# Shaping a minibinder against monoterpene epsilon-lactone hydrolase

The target is monoterpene epsilon-lactone hydrolase from Pseudomonadota, possibly a single domain of it.

Target sequence: MPAALVLRSPQVDLTESGDSFQVNQWVDLMLPLSLMANHRLYAAGADLRHPYLSPLFGDFDGFPPTFLQSGTRDVLLSNTVRLHRRLLDAGVQAELHVFEAMPHGGFGGAPEDEALAMEIGRFMHARLRL

Starting binder: SRTFRLRDRDPETGRIVDVFAREITPNGLTLDLTFSDGSRNFLEVWVDEDEDRVVIVQDSKRGPITLALLRFLLSPVFDEIIRRIIREFQ

Here is the predicted structure of the unmutated complex.
Amino acid sequence: MPAALVLRSPQVDLTESGDSFQVNQWVDLMLPLSLMANHRLYAAGADLRHPYLSPLFGDFDGFPPTFLQSGTRDVLLSNTVRLHRRLLDAGVQAELHVFEAMPHGGFGGAPEDEALAMEIGRFMHARLRL
Amino acid sequence: SRTFRLRDRDPETGRIVDVFAREITPNGLTLDLTFSDGSRNFLEVWVDEDEDRVVIVQDSKRGPITLALLRFLLSPVFDEIIRRIIREFQ
């Protein structure tokens, strides 16, 4: 069992049902407008809401401490904030870090990217004795 | 560049997992996971040398997070894989 998980802009729901997938489609320059063709190929005809394919709809009991990151311009923002709620409802220790104006994958060297790295470092240091 | 490769069985799904570890240091490594169903993931693993603890870092640019992946990462099989890699490069 790992001591913690760090999930950077996690994709945990292949249905594209979250609000941010529509709201951020024209401001997230790092991801395509829709990944649905890829999701259906991956699923091979299976139900995209099945927890095997979209763990957002699964069970999170016993998860280790989890760090979650997204940005206000990320199409996967809804994946992250909905996962955070599911983790909290399961009694998991979870931190949610959402950065102003950040698209999927970050800014590539801006102060916000440095702040994210510092917060990840703080979180990991609390779980590892380096 | 220090690398290591192994193949093991994922107990949650019965899938074969090909584990390609790279950038191996006393404090961590990167993993490229390829499962027999064709799915892939890429992880950073950070390691506590004194207490054998790990933190897993995943970025969705490297693939979606499935329940099968999460169950594998939280399994004793994954813990043993990490220990085998670390021992190989002690």

All structures and effects on binding here are computed, not measured, and reflect how a predictive model judged each interface.

## Near the target's termini and H104

What happens with E to Q at position 51, in the binder's fifth strand?

Result: The modelled interface is about the same. E51 rests against target R129, whereas the uncharged Q51 finds no steady partner, suggesting that this contact matters little. The starting design stays.

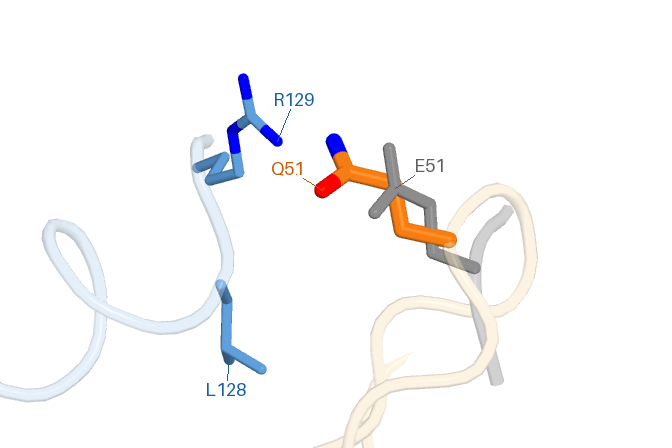
E to Q at position 51 near target L128 and R129, with the old side chain gray, the new one orange and target residues blue. In every panel, a dashed line is a polar contact in that particular model; the text follows the consensus of the predictions, so the two can differ.

What does K to A at position 61, in a binder loop, do?

Result: The modelled interface holds level, and the mutation is dropped. K61 lies against target H104 and G105, while alanine only grazes H104. The long, charged side chain seems dispensable.

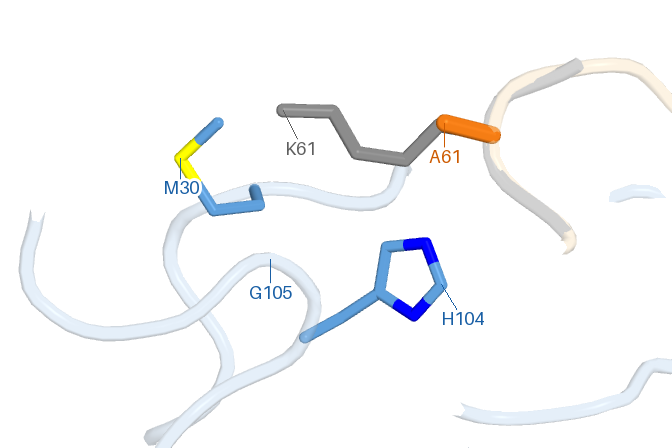
K to A at position 61, with target M30, H104 and G105.

How does a candidate fare with W to L at position 46 and D to R at position 79?

Result: The modelled interface deteriorates, so neither is kept. In the fourth strand, the smaller leucine still meets target M124. In the second helix, arginine loses the aspartate's hydrogen bond to the backbone of target M1. Either mutation could be responsible.

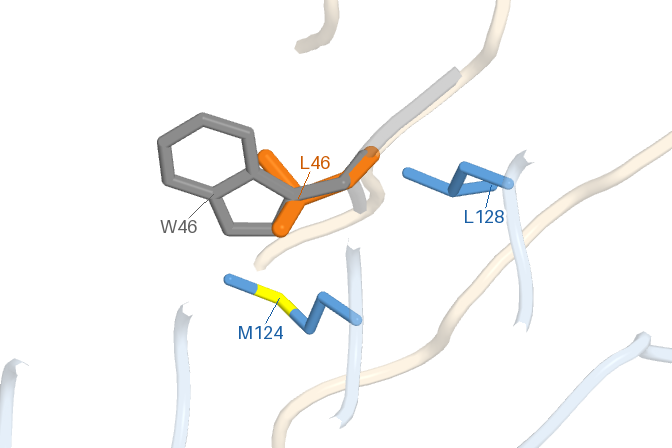
W to L at position 46, with target M124 and L128.

## The Y42 patch and the paired strand

What follows from T to L at position 66, just before the binder's first helix?

Result: The modelled interface improves, making this the best design so far. Threonine touches target Y42, and leucine keeps that contact while also reaching L53. A larger, nonpolar side chain probably suits this hydrophobic patch, even though neighbouring binder residues give up some contacts.

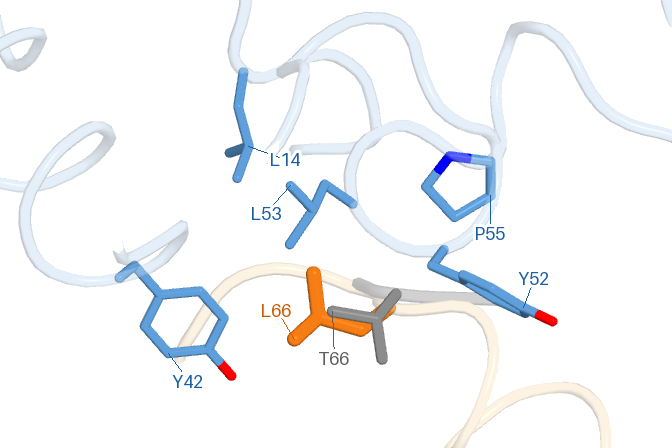
T to L at position 66, with target L14, Y42, Y52 and L53.

What comes of adding R to Y at position 53 and K to P at position 61?

Result: This candidate improves the modelled interface, and both mutations carry forward. In the fifth strand, R53 sits near the like charge of target R129. The neutral Y53 instead lies against target M1 and P2 and takes over binder V54's backbone hydrogen bond with A3, as the pose shifts and the strand pairing slides along. Binder D48 gains a hydrogen bond to R129's backbone. P61 only brushes target L31 and H104, but this candidate cannot separate the two mutations.

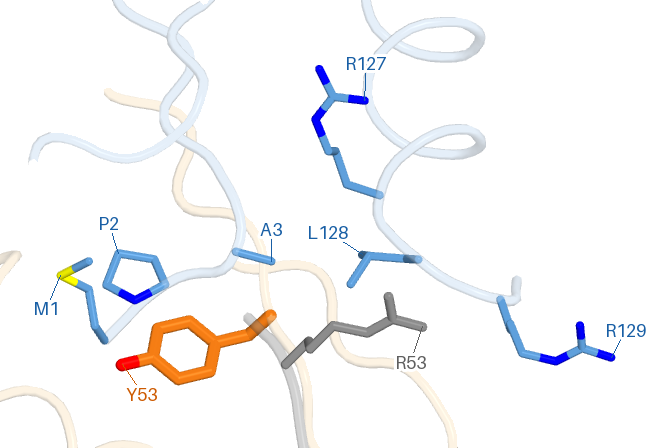
R to Y at position 53, with target M1, P2, A3 and R129.

What about Y to R at position 53, with P61 left in place?

Result: The modelled interface deteriorates, so Y53 stays. Arginine keeps the backbone bond with target A3 but loses the contacts with M1 and P2, and binder I56 and D59 stop resting on target R8. This isolates a benefit of tyrosine, plausibly from its ring covering the target's nonpolar N-terminal residues.

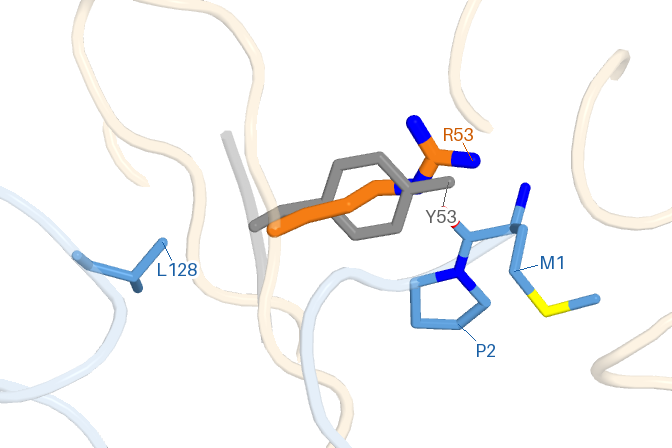
Y to R at position 53, with target M1, P2 and L128.

Next door, what is the effect of D to N at position 52?

Result: Little changes in the modelled interface, and D52 remains. Both side chains only skim target L128, so the charge seems unimportant. Hydrogen bonds from binder Q58 and D59 to target R8 disappear without evident cost.

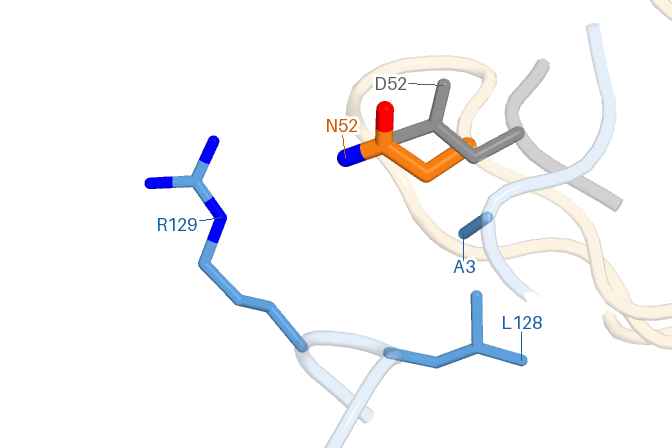
D to N at position 52, with target A3, L128 and R129.

## The binder's long loop and flanking strands

How does the binder respond to L to E at position 66 with L to V at position 73?

Result: The modelled interface deteriorates sharply, and both are discarded. The pose shifts, and E66 leaves target L53 for faint contact with R8 and H104. Position 73, in the first helix, is marginal either way, near target P2 and L5 before and P55 after. A charge in the hydrophobic patch is the likelier cause, though it is not tested alone.

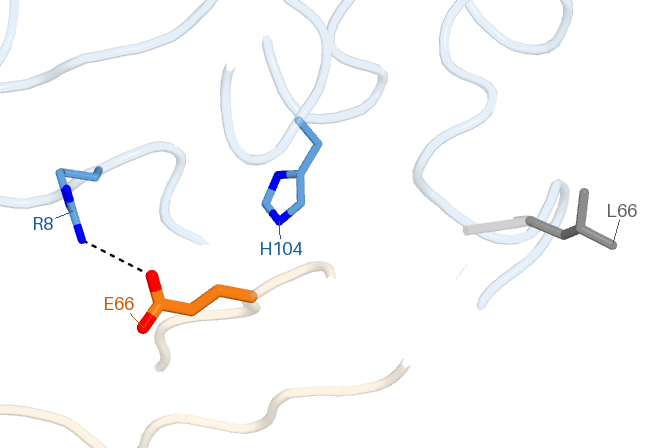
L to E at position 66, with the old binder laid onto the new pose and target R8 and H104 drawn.

What does P to G at position 64, in the same loop, bring?

Result: The modelled interface is essentially unchanged, and proline stays. P64 touches target Q11, L14 and Y42, while glycine has no steady contact. A new hydrogen bond from binder D59 to target H104 may compensate, although D59 also loses its hold on R8.

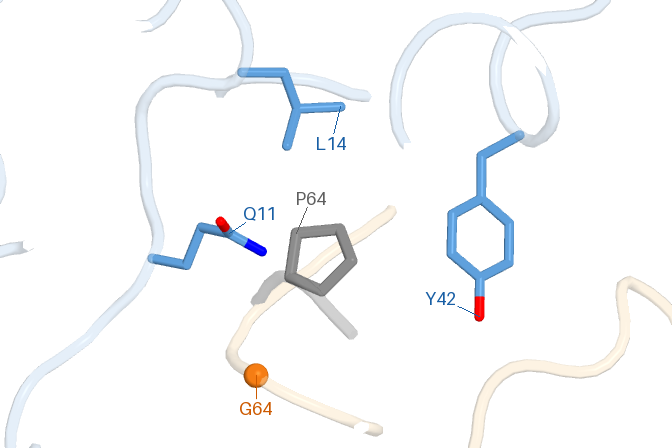
P to G at position 64, with target Q11, L14 and Y42.

What happens with F to W at position 35, in the binder's third strand?

Result: The modelled interface improves, and W35 joins the best design so far. Neither ring contacts the target steadily, so direct contacts do not explain this. Elsewhere, binder R15 gains a hydrogen bond to target Y42's backbone, P61 settles against L31 and I65 against L7, while other contacts lapse. The larger ring may act indirectly, by adjusting the binder's own packing.

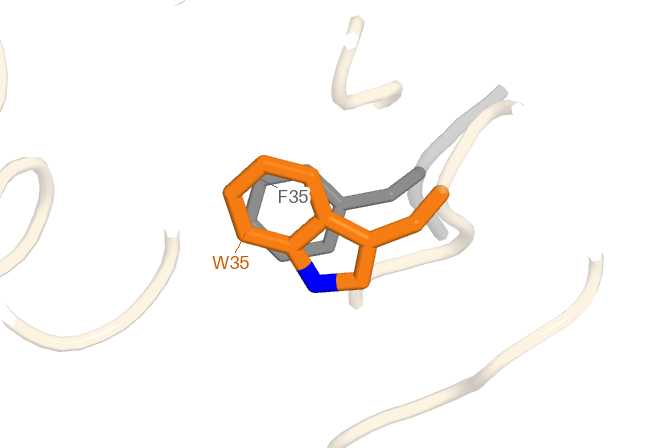
F to W at position 35, with no target residue close enough to be drawn.

And D to P at position 48, in the fourth strand?

Result: A large deterioration of the modelled interface follows, so D48 is retained. Aspartate contacts target L128 and R129 and hydrogen-bonds to R129's backbone, whereas proline keeps only L128. Binder D50's salt bridge with R129 also breaks. Proline has neither a carboxylate nor a backbone NH, so it probably both removes a polar anchor and distorts the strand.

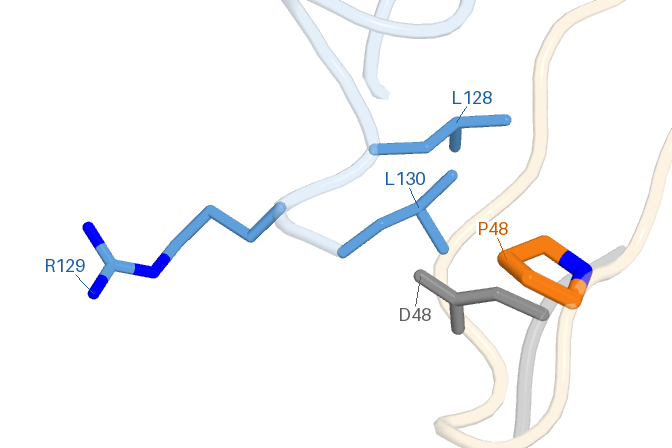
D to P at position 48, with target L128, R129 and L130.

## Along target R8, Q11 and Y42

What does I to V at position 65, in the binder's long loop, do?

Result: The modelled interface stays comparable, and I65 remains. The shorter valine no longer reaches target L7 but keeps P10, V12 and the backbone bond with Q11. Either branched, nonpolar residue appears adequate.

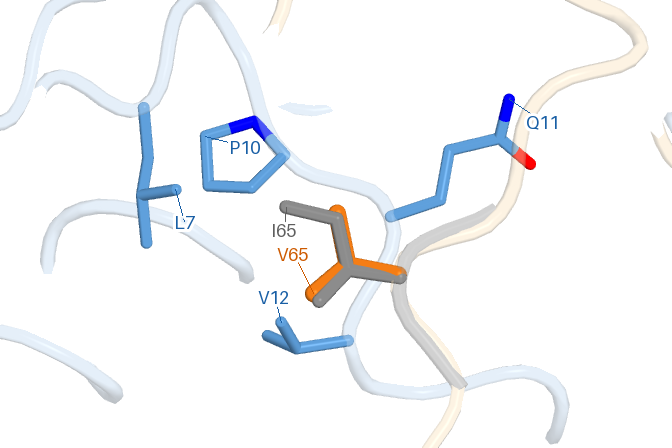
I to V at position 65, with target L7, P10, Q11 and V12.

How does D to S at position 59, just past the fifth strand, turn out?

Result: No real change appears in the modelled interface, and serine is not adopted. D59 rests on target R8 and hydrogen-bonds to G105's backbone, while serine makes only glancing contacts. An acid beside R8 looks useful, but the prediction does not depend on it.

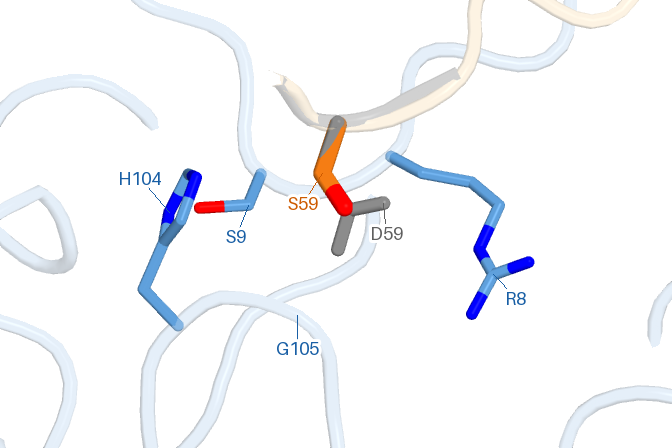
D to S at position 59, with target R8, S9, H104 and G105.

What about Q to R at position 58 together with L to T at position 66?

Result: With this pair the modelled interface deteriorates, and neither is kept. Arginine loses Q58's hydrogen bond to target R8, itself positively charged. Threonine trades leucine's contacts with target L14 and L53 for Y42, and binder R15 and D37 lose touch with Y42. The earlier comparison at position 66 points to threonine, though arginine may contribute.

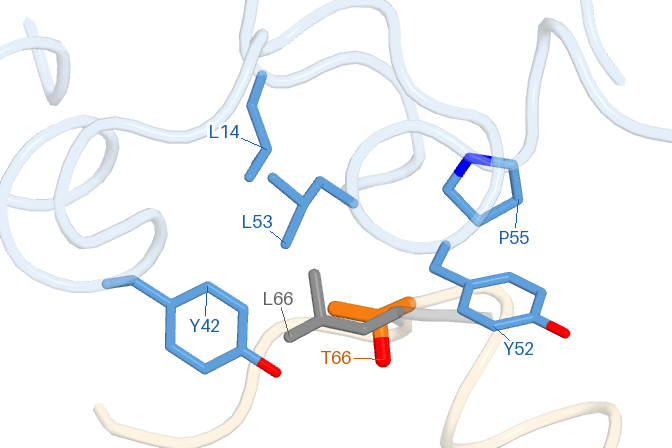
L to T at position 66, with target L14, Y42, Y52 and L53.

What comes of I to E at position 16 with P to E at position 61?

Result: The modelled interface neither improves nor deteriorates, so both are left out. Position 16, in the second strand, has no steady target contact either way. E61 keeps proline's contact with target L31, adds P32 and L35, and forms a backbone hydrogen bond to Q11. These extra contacts bring no net predicted gain.

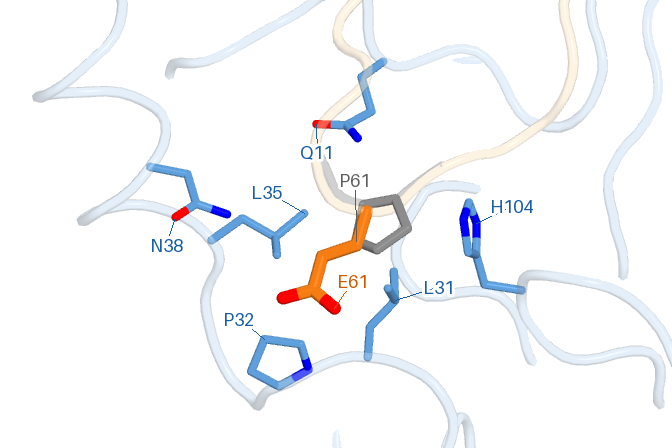
P to E at position 61, with target Q11, L31, P32 and L35.

How do R to E at position 62 and L to T at position 66 fare together?

Result: The modelled interface deteriorates, and the best design so far stands. E62 loses the backbone hydrogen bond that R62 makes to target Y42. T66 touches target Y42, Y52 and L53 and hydrogen-bonds to Y52's backbone, but misses L14. The mutations cannot be separated, yet the outcome fits a preference for leucine's nonpolar bulk even when threonine is well surrounded.

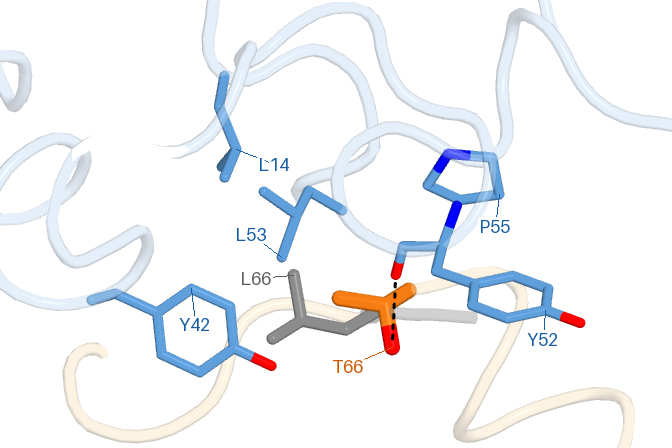
L to T at position 66, with target L14, Y42, Y52 and L53.

## What this target wants from a binder

The best design overall carries W35, Y53, P61 and L66. Its modelled interface is confidently predicted and greatly improved over the start.

Final binder: SRTFRLRDRDPETGRIVDVFAREITPNGLTLDLTWSDGSRNFLEVWVDEDEDYVVIVQDSPRGPILLALLRFLLSPVFDEIIRRIIREFQ

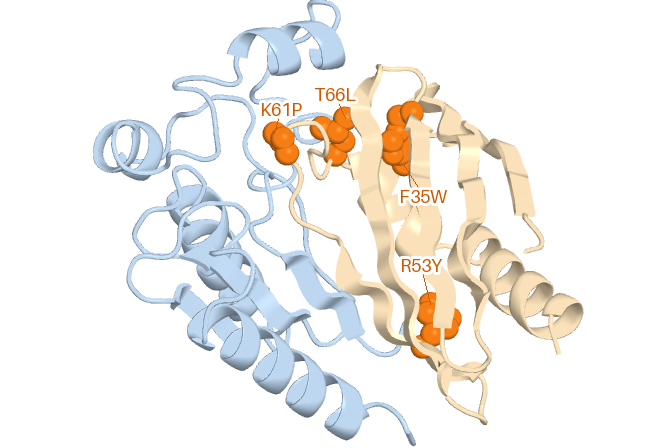
The final complex, with the target pale blue, the binder pale orange and side chains that differ from the start as orange spheres.

The predictions favor a binder strand, positions 53 to 57, paired with the target's backbone from A3 to R8, with tyrosine at 53 covering target M1 and P2. They favor leucine at binder position 66 against target L14 and L53, and aspartate at 48 holding target R129. Tryptophan at 35 helps, apparently indirectly.

Binder V54 and W46 against target M124, L67 against Y52, and L70 and L74 against F63 complete the modelled hydrophobic contacts, though none is tested alone. Binder positions 51, 52, 59, 61, 64 and 65 tolerate the substitutions tried.

The predictions argue against proline at 48, arginine at 53, and threonine or probably glutamate at 66. Adding contacts does not by itself improve predicted binding, and matching each side chain's chemistry to its patch appears to matter more.